Designing a helical binder against DinB from Puia

The target is the DNA damage-inducible protein DinB from Puia, shown here as a sequence that may be only one domain of the protein. The binder is a 76-residue minibinder built from helices, and the variants below change it one residue at a time.

Target sequence: MIPKSEIIPAEFYQSYIDLIKESDFREAIKKNSKQFRKLVENIPRKKFDYAYAEGKWTIRQMLQHIIDAERVFSYRALRLSRKDATPLPGFDENQWAANDGGATRKWKDLLEEFGVVREATEYLYDALTDEQLRFVGTVNERPLNAFTIGFIIPGHVTHHMHILEARYL

Starting binder sequence: SMTRRYLEFLLRQLQRVRRENPGNPSPDARQTIQQLKRLIRRYLARAKAEFAASGSSGDDGDAAEALFAAAERLLQ

Folding the sequences together gives this model.
């Protein structure tokens, strides 16, 4: 098992990584999957399009963002795990949220999509060797590897769970 | 600066890979070493440029120059 001391310093993602207390990121992902599903399954229907202030995302937008971000993180992990050194771009999450068309998506379909995307993430990481996890590439002009992303994924969802609990619910 | 932290991390990784692959490294180990060297060259150049622009001196200046010298030795 790769020790947590090998997590790459992450200028943009450090706050997400810091939320993960487990040393085993695969355990963290599985636990996070259960915790998040339980939270979102119990969100009252009246809250789906609620935002706590003007200009803030609705809960539906936030769920769509979580799904979209995990697709991007897992795509980066896939490429890095194949020792692909091609520099990968960042993305503008606010621009993506503004253009997601997700306001009309059924809540049930969003929950099912999260489940499918997370299951794909888990299959990807279950198959990766330590060598594949350690390969360092360039993402948004910073070094990154699939090992570090393994903590970013559940940390990012945990971050949004905290926002949901503190500001929306 | 995050640039120096990235450089320090990359140097530790190169040292680890070389320690784990003594002698004639496998094709996979050679690819990993080449990738780490490319990244080290990039972040060394960035760190040197940031250092020159900052005007740092004293203990920080000595630490930066020691780091740069270590990176240059590992690239050879």
């Amino acid at each position: 098992m790769i020790p947590k001391s090998e997590i790459i310093p992450a200028e943009f993602y450090q706050s997400y990584i810091d939320l993960i207390k487990e040393s085993d990121f695969r355990e963290a992902i599985k636990k996070n999957s259960k915790q998040f599903r339980k939270l979102v399954e119990n969100i009252p229907r009246k809250k789906f399009d609620y935002a706590y202030a003007e200009g803030k995302w609705t809960i539906r937008q936030m769920l769509q963002h979580i799904i979209d971000a995990e697709r991007v993180f897992s795509y980066r992990a896939l490429r890095l795990s194949r020792k692909d050194a091609t520099p990968l771009p960042g993305f503008d999450e606010n621009q993506w949220a503004a253009n997601d068309g997700g306001a009309t998506r059924k809540w049930k379909d969003l929950l099912e999509e999260f489940g499918v995307v997370r299951e794909a993430t888990e299959y990807l990481y279950d198959a990766l060797t330590d060598e594949q996890l350690r390969f360092v590439g360039t993402v948004n002009e910073r070094p990154l590897n699939a090992f570090t992303i393994g903590f970013i994924i559940p940390g990012h969802v945990t971050h949004h769970m905290h926002i949901l609990e503190a500001r929306y619910l | 600066s995050m640039t120096r932290r990235y450089l320090e991390f990359l140097l530790r990784q190169l040292q680890r890979v070389r320690r784990e692959n003594p002698g004639n490294p496998s094709p996979d180990a050679r690819q990993t070493i080449q990738q780490l060297k490319r990244l080290i060259r990039r972040y060394l150049a960035r760190a040197k440029a940031e250092f020159a622009a900052s005007g740092s001196s004293g203990d920080d200046g000595d630490a930066a120059e020691a780091l740069f010298a270590a990176a240059e030795r590992l690239l050879q």

In the starting model, two binder helices lie against the target. On helix 1, Met2, Tyr6 and Phe9 cover a target loop around Pro9, with Tyr6 also reaching Arg142 and Pro143, while Arg16 sits against the target's Arg134 despite their matching charges. On helix 2, Asp28 forms a salt bridge with the target's Lys83, and Gln31 packs on the same lysine. Further along, Gln35, Leu36 and Leu39 meet the Phe135-Val136 stretch, and Tyr43 reaches Glu141 and Pro143. The structures are models, and each effect comes from comparing how well a prediction program rates the interfaces; nothing here was measured at the bench.

Variant 1. Is L39Q likely to be harmful to binding? Leu39 is on binder helix 2, where its greasy side chain packs on the target's Val136.
Result: Yes, likely harmful, by a plain margin in the prediction. The running best remains the starting design. The model gives Gln39 no dependable placement. A polar amide is probably a poorer partner for Val136 than leucine.

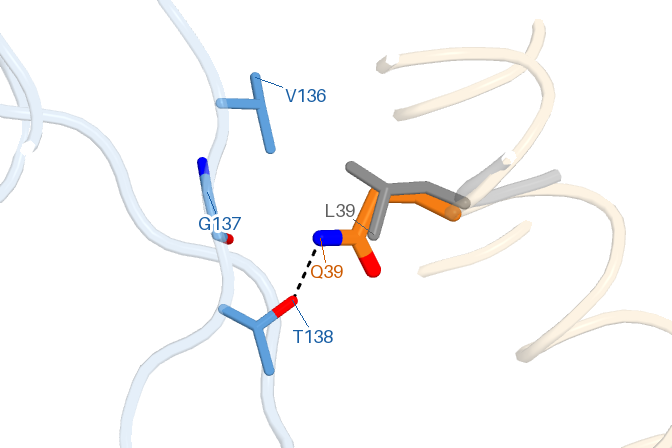
Close-up of L39Q on the binder, with target residues Val136, Gly137 and Thr138. In every panel, a dashed line is a polar contact in that particular model; the text goes by what most predictions agree on, which may be fewer bonds.

Variant 2. So if I introduce Q35R, does binding go down? Gln35, one helical turn before Leu39, packs on the target's Phe135, and its side chain hydrogen-bonds to the backbone of Val136.
Result: Yes, it drops, and the predicted loss is large. The starting design stays the running best. Arg35 has no settled position in the model, so the glutamine's contacts can't be counted on. The longer, charged side chain likely fits this spot less well.

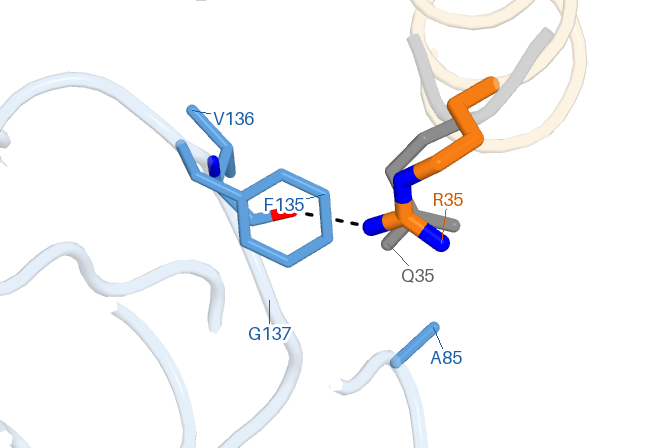
Close-up of Q35R on the binder, with target residues Ala85, Phe135, Val136 and Gly137.

Variant 3. If we introduced Y43W, should we expect the binder to improve? Tyr43 is further along helix 2. Its side chain hydrogen-bonds to the backbone of the target's Glu141 and packs on Pro143.
Result: Yes, a plain improvement is expected, and Y43W is carried forward as the running best. Trp43 gives up the hydrogen bond but packs on both Arg142 and Pro143. Elsewhere, the binder's Tyr6 gains packing on Ile8 and a hydrogen bond to the backbone of Glu11. The larger aromatic surface probably helps.

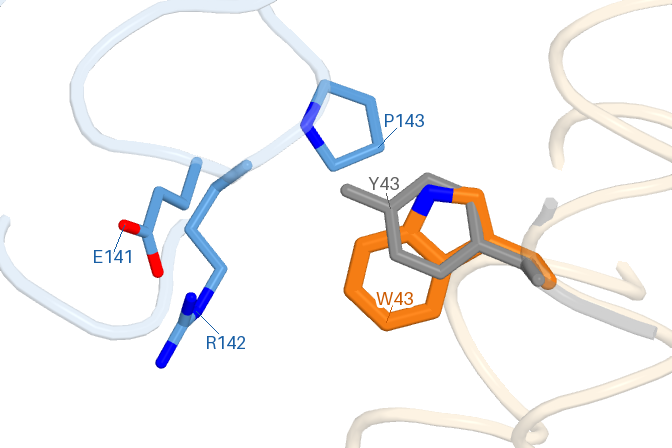
Close-up of Y43W on the binder, with target residues Glu141, Arg142 and Pro143.

Variant 4. With D28S, is binding to the target tightened or loosened? Asp28, on helix 2, forms a salt bridge with the target's Lys83, although the target's Glu131, also negative, is close by.
Result: Loosened, by the look of it, with a plain predicted loss. The running best still carries Y43W alone. Ser28 has no lasting contact with the target, and the whole binder sits differently in this model. Losing the negative charge that pairs with Lys83 may contribute, but the changed pose makes it hard to pin the result on one contact.

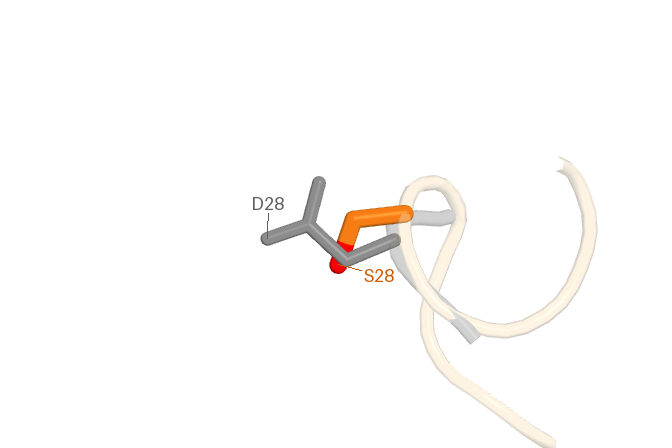
Close-up of D28S, with the old binder laid onto the new pose and no target residue near enough to be drawn.

Variant 5. Is Q31I likely to be harmful to binding? Gln31 is on helix 2, where it packs on the target's Lys83.
Result: No, likely beneficial, by a plain predicted margin. Q31I joins Y43W in the running best. Ile31 still packs on Lys83, which now also receives hydrogen bonds from the backbone of Asp28 and from Thr32. Trp43 loses its packing on Arg142. Isoleucine may simply suit the greasy length of the lysine side chain better than an amide does.

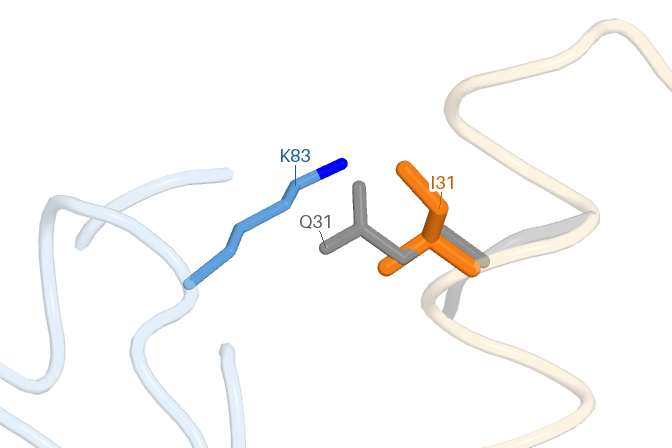
Close-up of Q31I on the binder, with target residue Lys83.

Variant 6. So if I introduce Y6I, does binding go down? Tyr6 is on helix 1, packed among the target's Ile8, Pro9, Arg142 and Pro143.
Result: Yes, it drops plainly in the prediction, and the running best keeps Tyr6. Ile6 holds on to Pro143 alone. Trp43 regains Arg142, but the binder's Arg46 now lies close to that same positive charge. The smaller side chain, with no aromatic ring, likely covers too little of this patch.

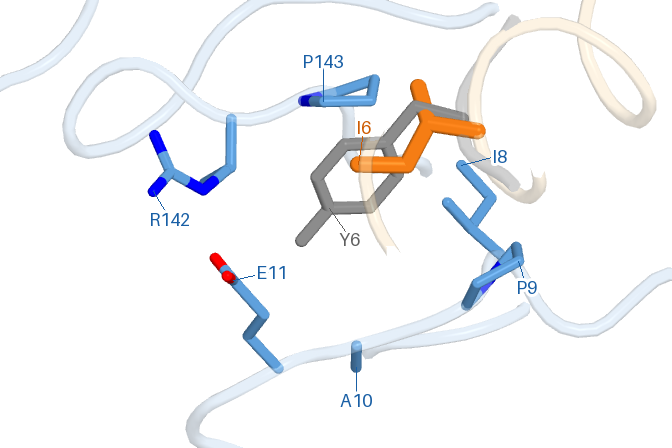
Close-up of Y6I on the binder, with target residues Ile8, Pro9, Ala10, Glu11, Arg142 and Pro143.

Variant 7. If we introduced W43T, should we expect the binder to improve? Trp43, brought in by Y43W, packs on the target's Pro143 in the running best.
Result: No, expect a decline, and a large one. Trp43 stays. Thr43 makes no steady contact with the target. The binder's Arg42 gains a hydrogen bond to Thr138, while Arg46 comes near the like-charged Arg142. The new hydrogen bond evidently doesn't make up for the loss, which probably reflects the missing aromatic bulk.

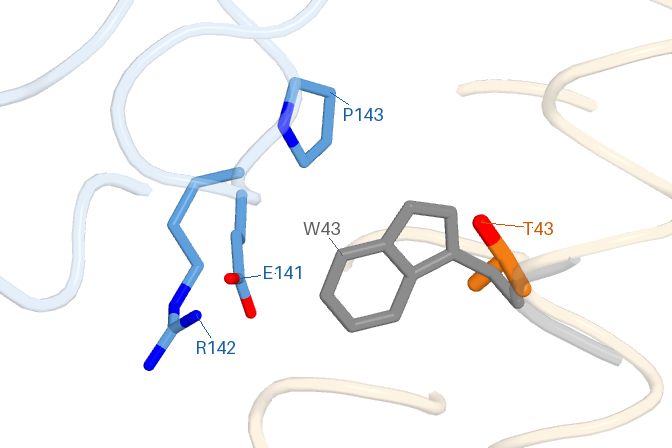
Close-up of W43T on the binder, with target residues Glu141, Arg142 and Pro143.

Variant 8. With R16A, is binding to the target tightened or loosened? Arg16 is on helix 1 and packs on the target's Arg134, even though both are positively charged.
Result: Loosened, by the look of it, with a plain predicted loss, so the running best keeps Arg16. Ala16 has no steady contact with the target, and the hydrogen bond from Thr32 to Lys83 disappears as well. The short side chain is probably too small to cover Arg134.

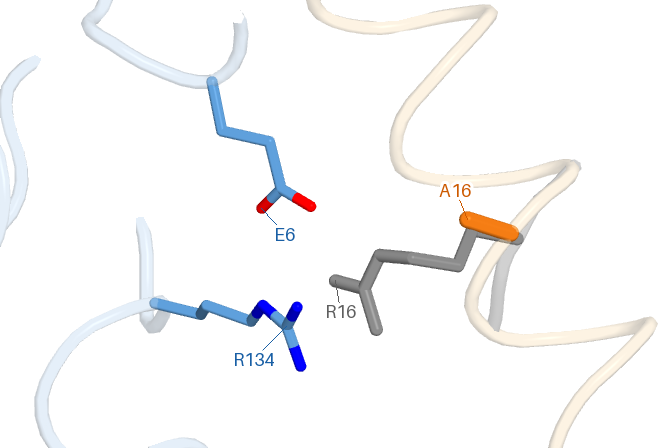
Close-up of R16A on the binder, with target residues Glu6 and Arg134.

Variant 9. Is R16L likely to be harmful to binding? The same Arg16 is replaced, this time by a larger greasy residue that also removes the positive charge.
Result: No, likely neutral in the prediction, and the running best is unchanged. Leu16 only grazes Glu6 and Arg134, but the binder's Glu20 now forms a salt bridge with Arg134. The Thr32 hydrogen bond to Lys83 is lost here too, as in R16A, so that loss alone doesn't separate the two. The new salt bridge may offset the weaker packing.

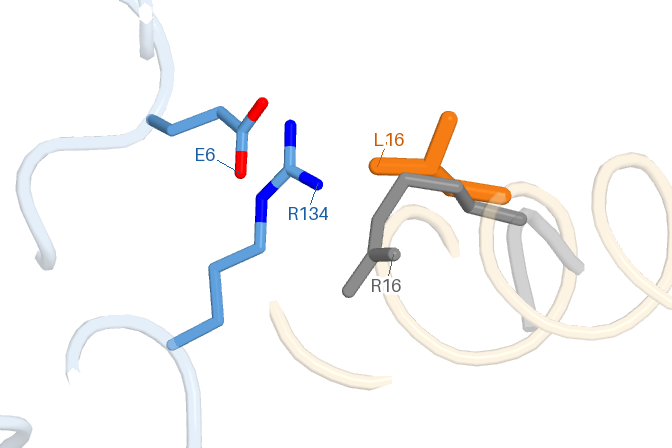
Close-up of R16L on the binder, with target residues Glu6 and Arg134.

Variant 10. So if I introduce K37E, does binding go down? Lys37 is on helix 2 but has no steady contact with the target. The replacement reverses its charge.
Result: No, it goes up, by a plain predicted margin. K37E joins Y43W and Q31I in the running best. Glu37 doesn't touch the target either, and no other contact changes, so the contacts leave this gain unexplained.

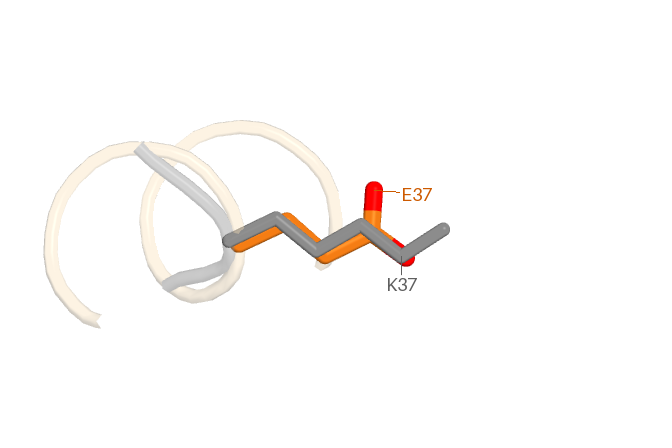
Close-up of K37E on the binder, with no target residue near enough to be drawn.

Variant 11. If we introduced Q13E, should we expect the binder to improve? Gln13, on helix 1, only brushes the target's Glu6.
Result: No, expect no meaningful change, and the running best keeps Gln13. Glu13 places a negative charge near Glu6, and Asp28 comes close to Glu131 in the same way. Phe9 lets go of Glu6, and Ile31 of Lys83. These shifts look unfavorable, yet the predicted ranking hardly moves, and the contacts don't say why.

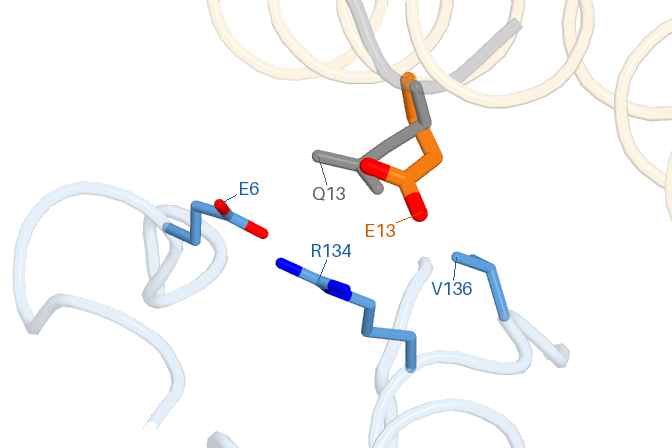
Close-up of Q13E on the binder, with target residues Glu6, Arg134 and Val136.

Variant 12. With E65Q, is binding to the target tightened or loosened? Glu65 is on helix 3, away from the interface, and the replacement removes its charge.
Result: Seemingly neither, according to the prediction, so Glu65 stays in the running best. Gln65 has no steady contact with the target, just like the residue it replaces. A position this far from the target would be expected to matter little.

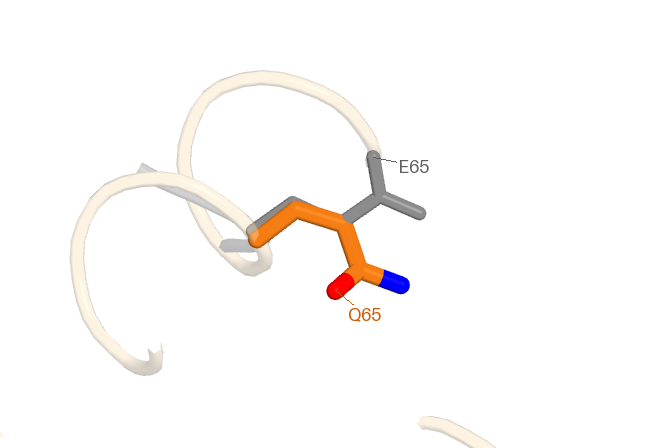
Close-up of E65Q on the binder, with no target residue near enough to be drawn.

Variant 13. Is R5P likely to be harmful to binding? Arg5 is near the start of the chain, on helix 1, and packs on the target's Pro9.
Result: No, likely neutral in the prediction, and the running best keeps Arg5. Pro5 still packs on Pro9. That preserved contact fits the unchanged ranking, and suggests that the arginine's charge isn't essential here.

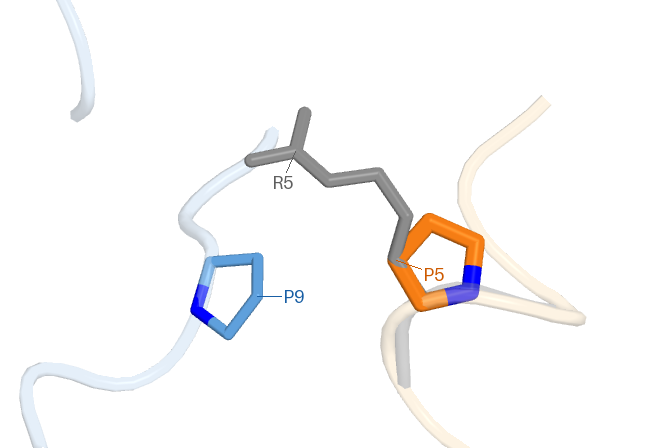
Close-up of R5P on the binder, with target residue Pro9.

Variant 14. So if I introduce L39F, does binding go down? Leu39 packs on the target's Val136, and here a larger aromatic residue takes its place.
Result: Yes, it drops, and the predicted loss is large. Leu39 stays in the running best. Phe39 touches more of the target, reaching Val136, Gly137, Thr138 and Pro143. Around Lys83, however, the contacts from Asp28, Ile31 and Thr32 all vanish, and Asp28 ends up near Glu131. The extra bulk probably costs more at that end of the helix than it gains locally.

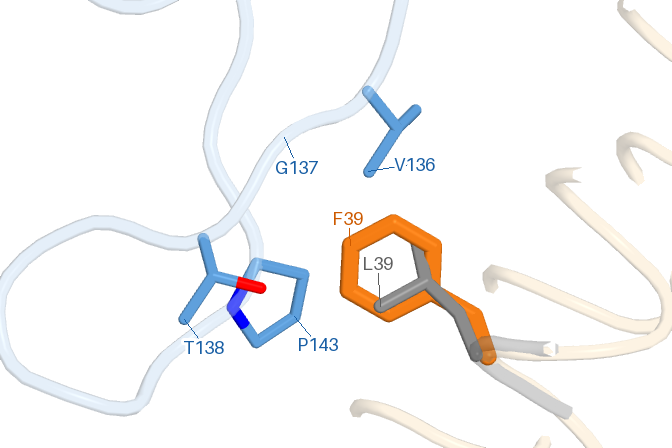
Close-up of L39F on the binder, with target residues Val136, Gly137, Thr138 and Pro143.

Variant 15. If we introduced Y6D, should we expect the binder to improve? Tyr6 packs on Ile8, Pro9, Arg142 and Pro143, and its side chain hydrogen-bonds to the backbone of Glu11. The replacement is small and negatively charged, with the target's Arg142 in reach.
Result: No, expect a decline, and a large one. The running best keeps Tyr6. Asp6 does form a salt bridge with Arg142, but contact with Ile8, Pro9 and Glu11 is gone, and Arg5, Phe9 and Ile31 each lose a contact too. One salt bridge probably can't replace the broad aromatic packing.

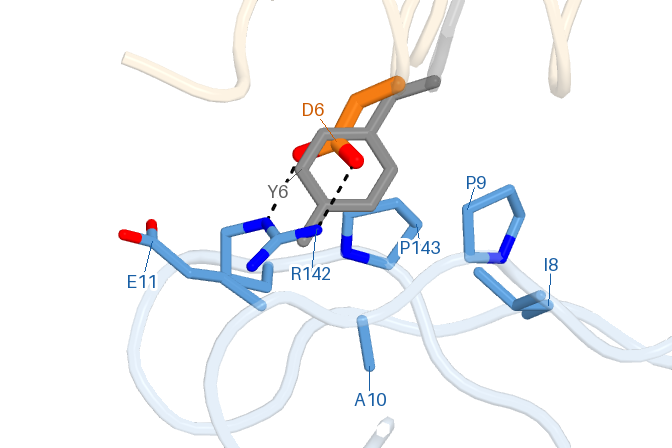
Close-up of Y6D on the binder, with target residues Ile8, Pro9, Ala10, Glu11, Arg142 and Pro143.

Variant 16. With R5W, is binding to the target tightened or loosened? Arg5 packs on the target's Pro9, and the replacement offers a large aromatic ring instead.
Result: Loosened, by the look of it, with a plain predicted loss, so Arg5 stays. Trp5 still packs on Pro9, and Tyr6 gains a hydrogen bond to that proline's backbone. The listed contacts therefore don't explain the decline.

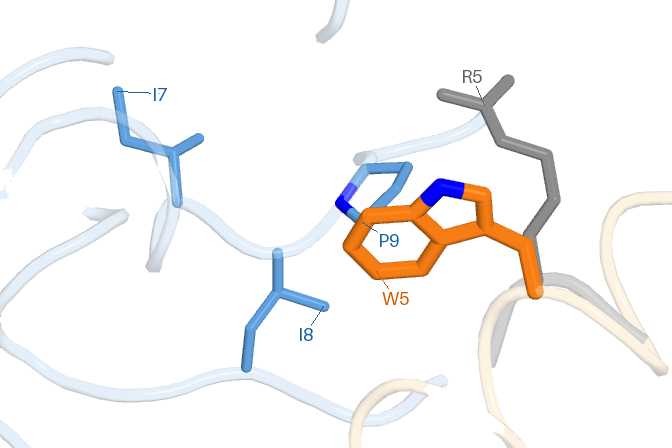
Close-up of R5W on the binder, with target residues Ile7, Ile8 and Pro9.

The overall best is the starting design with Y43W + Q31I + K37E. It is predicted to bind far better than the starting design, and its modelled interface is a confident one.

Final binder sequence: SMTRRYLEFLLRQLQRVRRENPGNPSPDARITIQQLERLIRRWLARAKAEFAASGSSGDDGDAAEALFAAAERLLQ

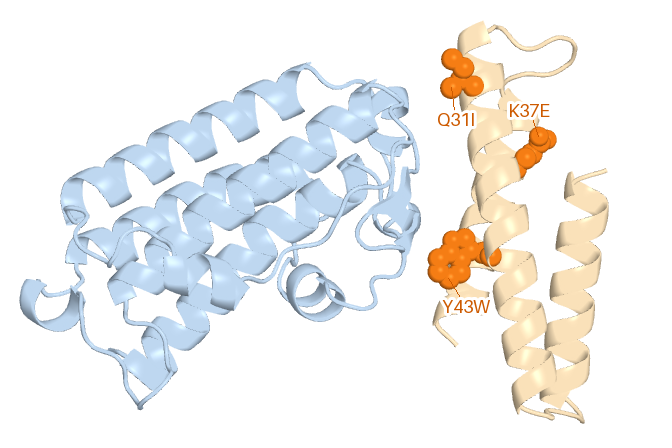
The whole final complex, with the target in pale blue, the binder in pale orange, and the side chains that differ from the start as orange spheres.

What this target wants from a binder

The predictions favor large aromatic side chains where the binder meets the target's Pro9, Arg142 and Pro143. At position 43, tryptophan ranks above tyrosine, and threonine falls far behind. At position 6, tyrosine ranks above isoleucine and well above aspartate, even though aspartate gains a salt bridge. Bulk isn't welcome everywhere, though: tryptophan at position 5 is predicted to hurt, while arginine and proline there rank about equally.

Against the target's Val136, position 39 favors leucine, since polar glutamine and bulkier phenylalanine both lose ground. Next to it, position 35 favors glutamine, which can pack on Phe135 and hydrogen-bond to the Val136 backbone; arginine there is predicted to be costly.

Around Lys83, the predictions favor isoleucine over glutamine at position 31 and aspartate over serine at position 28, though the serine variant also changed the pose. Near Arg134, position 16 accepts arginine or leucine but not alanine, so a side chain of some size seems to be needed.

Glutamate at position 37 helps for reasons the contacts don't show, and the single changes tried at positions 13 and 65 make little difference. The main things to avoid are small or charged replacements for the key aromatics, polar or oversized ones at position 39, and the assumption that one new contact makes up for several lost ones.